# Reshaping a helical minibinder against a Pirellulaceae protein

The target was a carboxypeptidase regulatory-like domain-containing protein from Pirellulaceae, possibly a single domain of it: MFGCLSLGLLLLTGCGGAATGSVEGTVTVNGAPVNGLELEFVPVAGGGSSMGYTANGGKYQLIVGRGNDQIPTGEYKVAIRVFTEDPNLEIPKFKLGPNYAKLEETELRGTVNGGENTINFDLETKK

The starting design was a 76-residue minibinder: SLFRRILERIEEEDGELLRRYREVVRNASIKDRAEIYQSLRLMHDEVKESAETEEGLERAVEEYKEVFRRLIEEFQ

A model of the two together, with the target as the first chain:
């Protein structure tokens, strides 16, 4: 941590401003970007989930609620599933297995640091 | 699915509303689209059990129309 300064607190170094970050990224399935996916990030330490939805070339940005893209820092379990409430009906014709789609079974993880985070996922469907 | 059934009823009852809503979603930024889709997911969770009856479905259709109107106004 540079120049902290001071620090009221102490935690250290003393800066308390890096408790959140923004998260964006791209999801590919079998090497190709895919729209119409829902991402759910759930903190390993507990707390509420943050959601993202892929569009425009498989890109997503996490939100917590209206107008809030600041996600608490820490380790996350990530579930990715087909989003069936797409009003434009851009629903992929494949299904993602529970090893991606269910929080209880997912092996996907993400680390959110302070500042801007880019977290990409490259998923594979079974043949 | 319930969502598809709701959209079919809205198309029959107010197809222009649905057309406007789809245009808003199509033109939305990634962040705005995430907010829109989160609103739809919350509405689906709110109505899914009550919409198993015809009375509940009719109410769900009207609630979705209101959500679409709000989203159009907010994001158009």
């Amino acid at each position: 941590m540079f120049g902290c300064l001071s620090l009221g607190l102490l935690l250290l170094t003393g800066c308390g401003g890096a408790a959140t970050g923004s998260v964006e990224g791209t999801v590919t399935v079998n090497g190709a970007p895919v729209n119409g996916l829902e991402l759910e990030f759930v903190p390993v330490a507990g707390g509420g989930s943050s959601m993202g939805y892929t569009a425009n070339g498989g890109k997503y940005q996490l939100i917590v609620g209206r107008g809030n893209d600041q996600i608490p820092t820490g380790e996350y379990k990530v579930a990715i599933r087909v989003f069936t409430e797409d009003p434009n009906l851009e629903i992929p014709k494949f299904k993602l297995g529970p090893n991606y789609a269910k929080l209880e079974e997912t092996e996907l993880r993400g680390t959110v640091n302070g500042g801007e985070n880019t977290i990409n996922f490259d998923l594979e469907t079974k043949k | 699915s319930l969502f598809r059934r709701i959209l079919e009823r809205i198309e029959e009852e107010d197809g222009e509303l649905l057309r406007r809503y789809r245009e808003v979603v199509r033109n939305a930024s990634i962040k705005d689209r995430a907010e829109i889709y989160q609103s739809l997911r919350l509405m689906h969770d709110e109505v899914k059990e009550s919409a198993e009856t015809e009375e509940g479905l009719e109410r769900a259709v009207e609630e979705y129309k209101e959500v679409f109107r709000r989203l159009i106004e907010e994001f158009q």

The site combined a strand surface, including target Tyr53, Ala55 and Gln61, with two loops, one carrying Ile63 and Arg66 and the other running from Phe83 to Leu89. Binder helix 3 lay across the strands and reached both loops, while helices 1 and 2 approached target Pro87.

Every structure and binding outcome here came from prediction, with nothing measured. Each step altered the best design so far, called the reference.

## 1. Y21F

Binder Tyr21, on helix 2, rested against target Pro87. The swap to phenylalanine was strongly favored by the calculation and became the reference. The ring stayed on the proline, binder Arg22 now leaned on it too, and binder Arg26 gained a hydrogen bond to target Asn88. Removing the hydroxyl probably suited this nonpolar contact and let the helix settle against the loop.

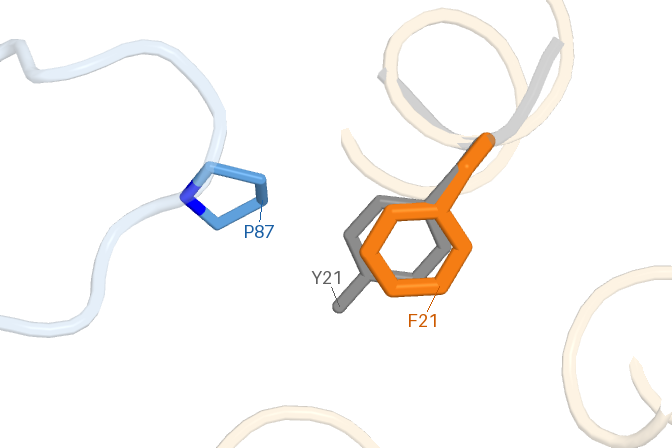
Y21F beside target Pro87, with the old side chain gray, the new one orange and the target blue. Each close-up shows one of several predicted models, with close polar atoms joined by dashes; the text follows the consensus of the predictions, so the two can differ.

## 2. F3T

On helix 1, binder Phe3 covered target Glu85, Asp86 and Pro87. Threonine was predicted to be damaging and was dropped. It reached only Glu85, and binder Arg22 and Val25 lost their packing against Pro87, suggesting that the large ring helped enclose the loop.

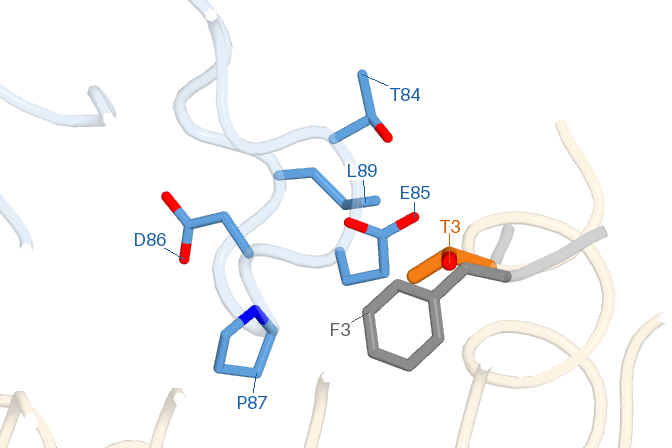
F3T with target Glu85, Asp86 and Pro87.

## 3. R22W

Binder Arg22 lay along target Pro87 and Asn88 and hydrogen-bonded to the proline's backbone. With tryptophan there, the design was far less likely to bind, by the model. The indole touched only Pro87, while binder Phe21 lost that proline and binder Leu7 lost target Leu89. A rigid, bulky ring may have displaced the loop.

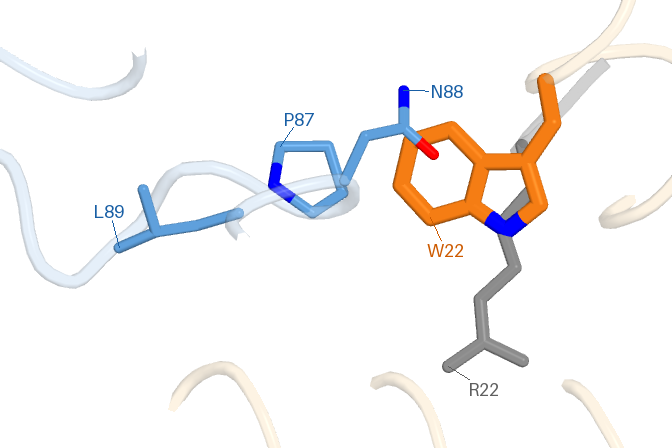
R22W next to target Pro87, Asn88 and Leu89.

## 4. R22N

This step exchanged the same arginine, with its contacts to target Pro87 and Asn88, for asparagine. The calculation strongly disfavored it, so Arg22 stayed. Asparagine only grazed the two residues. Excess bulk could not explain this loss, and the position seemed to need reach, positive charge or both.

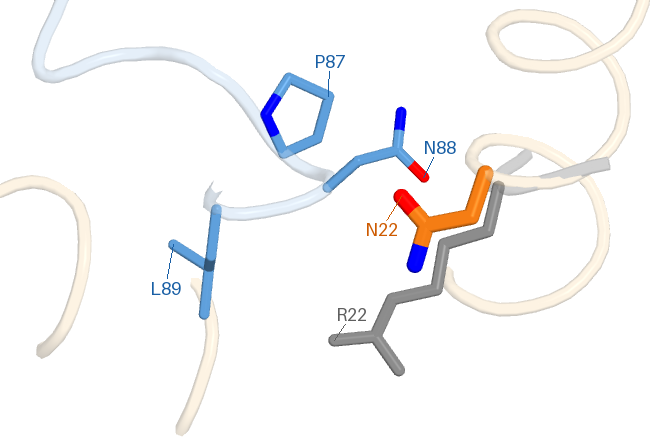
R22N facing target Pro87, Asn88 and Leu89.

## 5. R33Y

Binder Arg33, on helix 3, sat against target Ala55. Tyrosine was predicted to be very damaging and was not kept. It still touched Ala55, while elsewhere binder Arg22 lost its packing on target Pro87 and binder Arg41 neared the like-charged target Arg81. Other contacts were gained, however, so the size of the loss was not well explained.

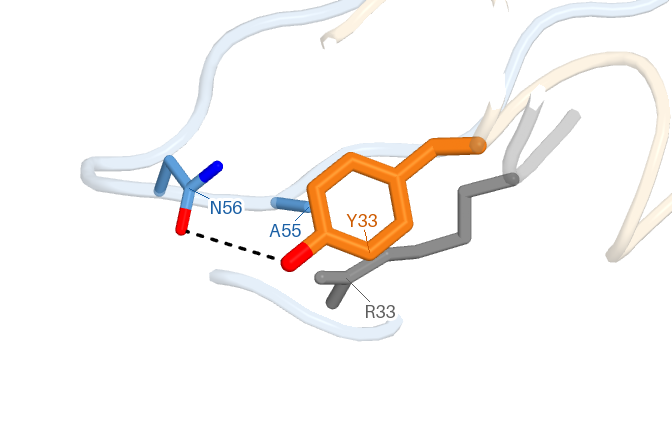
R33Y near target Ala55 and Asn56.

## 6. R26M+I30A

Binder Arg26 hydrogen-bonded to target Asn88, and binder Ile30 nestled among target Ala55, Asn56, Lys59 and Tyr60. Changing them to methionine and alanine was disfavored by the calculation, and the reference stood. Met26 made no lasting contact, and Ala30 only brushed target Tyr60 and Gln61. Either the missing hydrogen bond or the vacated strand patch could have been responsible.

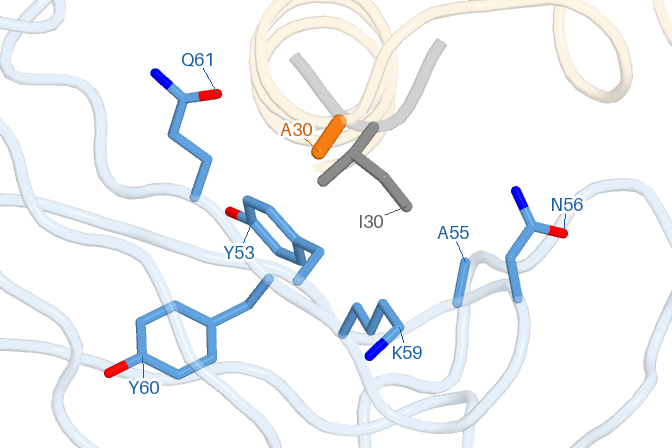
I30A with target Ala55, Asn56, Lys59, Tyr60 and Gln61.

## 7. R4K

At the rim, binder Arg4 had only a glancing contact with target Leu89. Lysine was predicted to be tolerated, without a gain, and was not adopted. It sat more closely against Leu89, but one long, positive side chain apparently served as well as another.

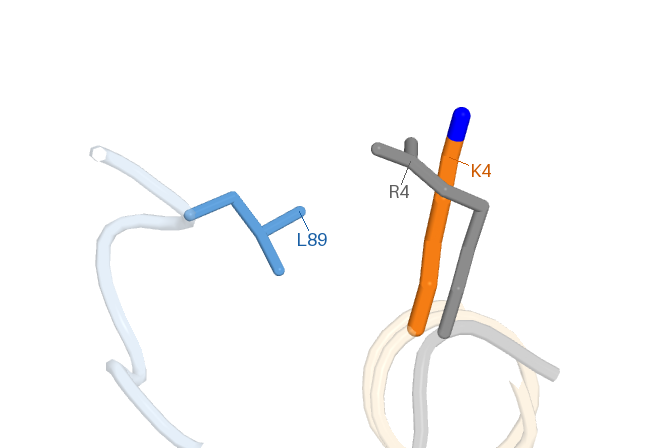
R4K beside target Leu89.

## 8. K31R

Binder Lys31 touched target Gln61 and Gly67. Arginine left the design about as likely to bind, by the model, so lysine remained. The new side chain added a hydrogen bond to the Gly67 backbone and a salt bridge to target Asp69. Such polar bonds must compete with water, which may be why they brought no net benefit.

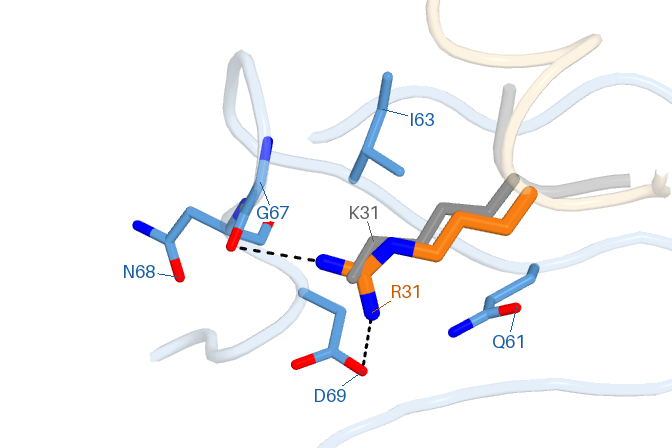
K31R among target Gln61, Gly67 and Asp69.

## 9. L7Q+E35Y

Binder Leu7 contacted target Pro87 and Leu89. Binder Glu35 lay against target Ile63, formed a salt bridge with Arg66 and hydrogen-bonded to the Gly67 backbone. Together, the swaps to glutamine and tyrosine were predicted to be damaging and were discarded. Gln7 scarcely reached its loop, and Tyr35 still touched Ile63 and Arg66 but lost both polar bonds. Either loss might have mattered, since neither swap was tried alone.

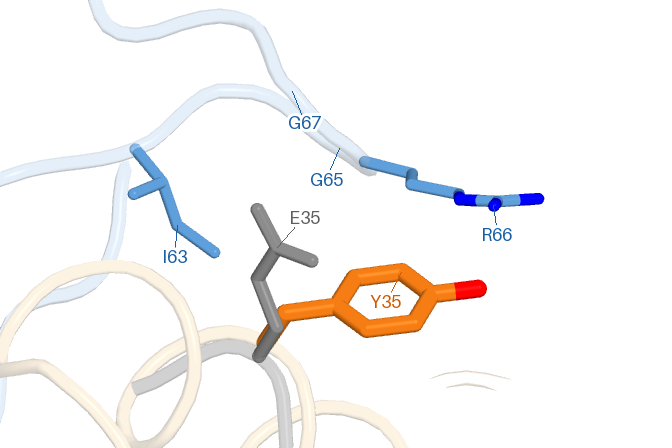
E35Y against target Ile63, Arg66 and Gly67.

## 10. Q38L

Midway along helix 3, binder Gln38 leaned on target Ile63. Leucine was predicted to be advantageous and joined Y21F in the reference. It kept Ile63 and also reached target Met51. Those two form a greasy patch, which probably suited a hydrocarbon side chain better than an amide.

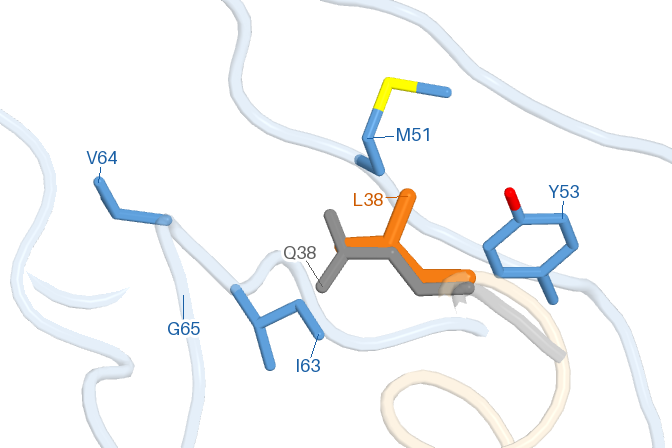
Q38L with target Met51, Tyr53 and Ile63.

## 11. M43L

Binder Met43, also on helix 3, had no consistent partner on the target. The calculation was indifferent to leucine, and the reference was unchanged. Leu43 found no partner either, as might be expected for a conservative swap off the binding face.

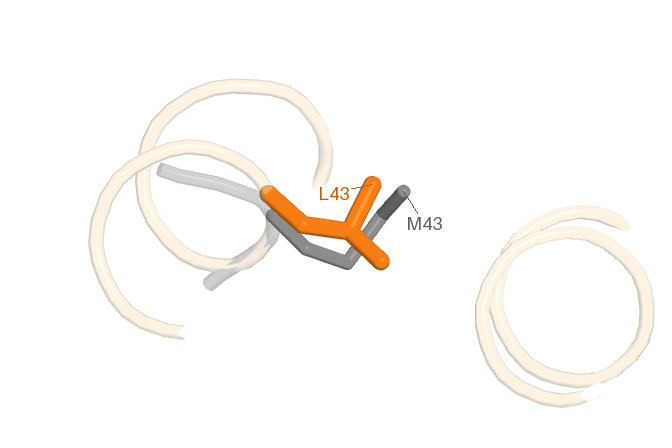
M43L, with no target residue near enough to draw.

## 12. F21I+H44G

Binder Phe21 rested on target Pro87, and binder His44 on target Glu85. With isoleucine and glycine in their places, the design was more likely to bind, by the model, and both were carried forward. Ile21 kept the proline contact, while Gly44 hardly met Glu85. Binder Arg22 gained a backbone hydrogen bond to target Asn88, binder Tyr37 shifted its packing from target Pro87 to Asp86, and binder Arg41 reached target Phe83. Smaller side chains may have let the loop reseat, though neither swap could be credited alone.

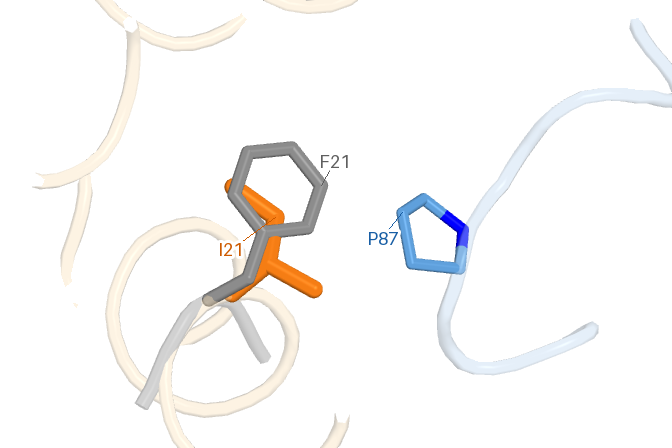
F21I beside target Pro87.

## 13. R22K

Binder Arg22 now lay against target Pro87 and Asn88 and hydrogen-bonded to both. Lysine was predicted to be tolerated, but it did not displace the reference. It retained the packing and the backbone bond to Asn88 while losing the bond to Pro87. That bond therefore looked dispensable, and a long, flexible, positive side chain seemed to matter more.

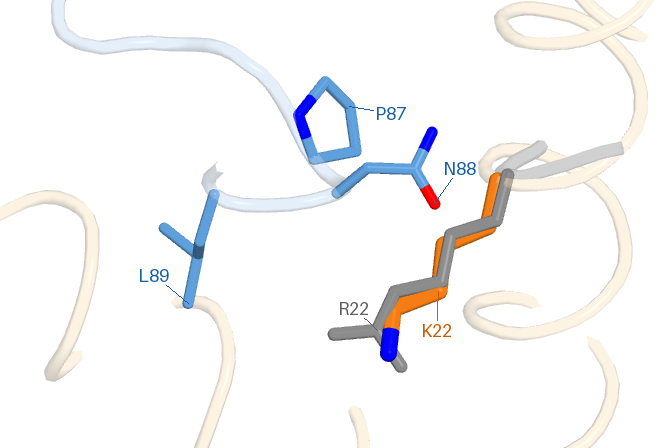
R22K alongside target Pro87, Asn88 and Leu89.

## 14. V25M

Binder Val25 was another helix 2 contact with target Pro87. The calculation disfavored methionine, so valine stayed. Met25 still touched the proline, but binder Arg22 lost its backbone bond to target Asn88, and binder Ile30 lost target Ala55 and Gln61. The longer chain may have acted as a wedge.

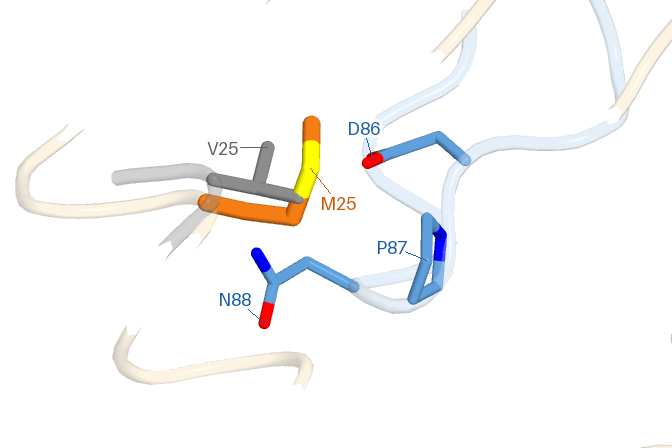
V25M near target Asp86, Pro87 and Asn88.

## 15. I21M+R22Y

Binder Ile21 and Arg22 both touched target Pro87, and the arginine also engaged Asn88. Methionine and tyrosine together made the design much less likely to bind, by the model, and were rejected. Met21 stayed on Pro87, but Tyr22 kept only packing against Asn88, and binder Arg26 lost its hydrogen bond there. The earlier tryptophan result cast suspicion on the ring, without clearing the methionine.

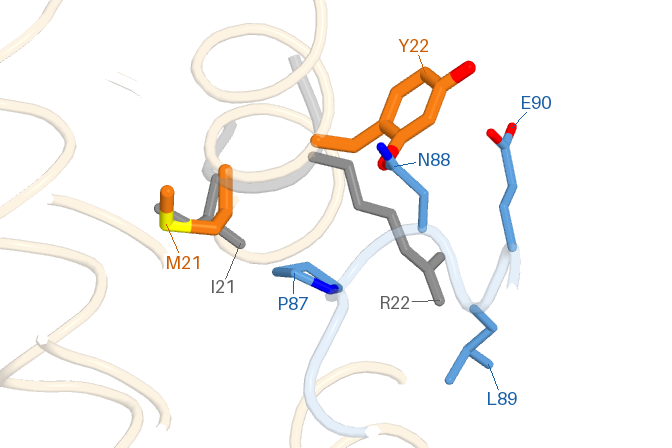
I21M+R22Y with target Pro87, Asn88 and Leu89.

## 16. L40D

Binder Leu40 met target Pro87 from helix 3. Aspartate was predicted to be severely damaging, and leucine was retained. Asp40 did not hold on to the target, and binder Ile21 and Val25 also lost the proline. A short, charged group probably disrupted the whole nonpolar cluster.

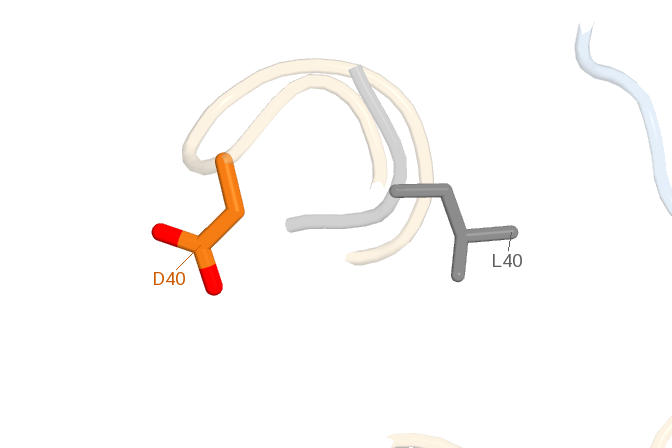
L40D, with the old binder overlaid on the new pose and no target residue close enough to draw.

## 17. R33Y

Binder Arg33 still touched target Ala55 when tyrosine was tried on the updated reference. Again the swap was strongly disfavored by the calculation. Tyr33 kept Ala55 and no other contact changed, so the interface offered no explanation.

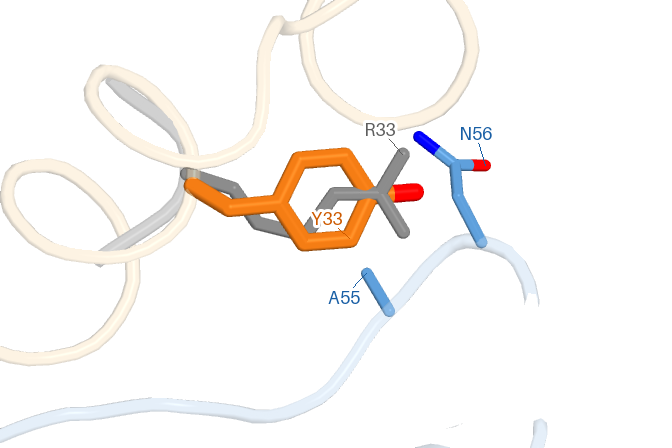
R33Y beside target Ala55 and Asn56.

## The resulting design

The best design came from step 12, carried Y21I+Q38L+H44G relative to the start, and had a confidently predicted interface. By the model, it was far more likely to bind than the starting design: SLFRRILERIEEEDGELLRRIREVVRNASIKDRAEIYLSLRLMGDEVKESAETEEGLERAVEEYKEVFRRLIEEFQ

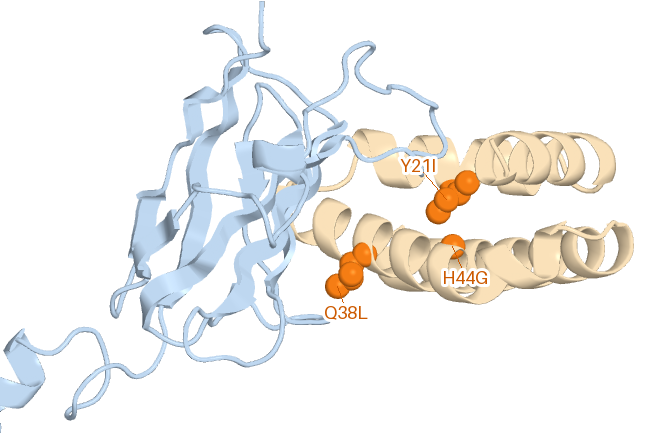
The final complex, with the target pale blue, the binder pale orange and the side chains changed from the start as orange spheres.

## What the target wanted

The predictions favored a nonpolar cradle around target Pro87, built from binder Phe3, Leu7, Ile21, Val25 and Leu40. Position 21 preferred phenylalanine to tyrosine, and isoleucine did better still when paired with Gly44. Beside the cradle, binder position 22 called for a long, positive side chain, either arginine or lysine.

On helix 3, the predictions favored leucine at binder position 38, facing target Met51 and Ile63, and arginine over tyrosine at 33. Binder Ile30 on the strands and Glu35 by target Arg66 looked worth keeping, as did binder Leu7 and Arg26, although all were changed only in pairs. Binder Tyr37 hydrogen-bonded to target Asp86, and binder Arg41 and Glu74 formed salt bridges with target Glu38 and Arg66, respectively, but these positions were never varied.

The predictions argued against a negative charge at binder position 40, a small polar residue at 3, a longer chain at 25, and a ring or short amide at 22. Extra contacts from positions 4 and 31 brought no computed gain.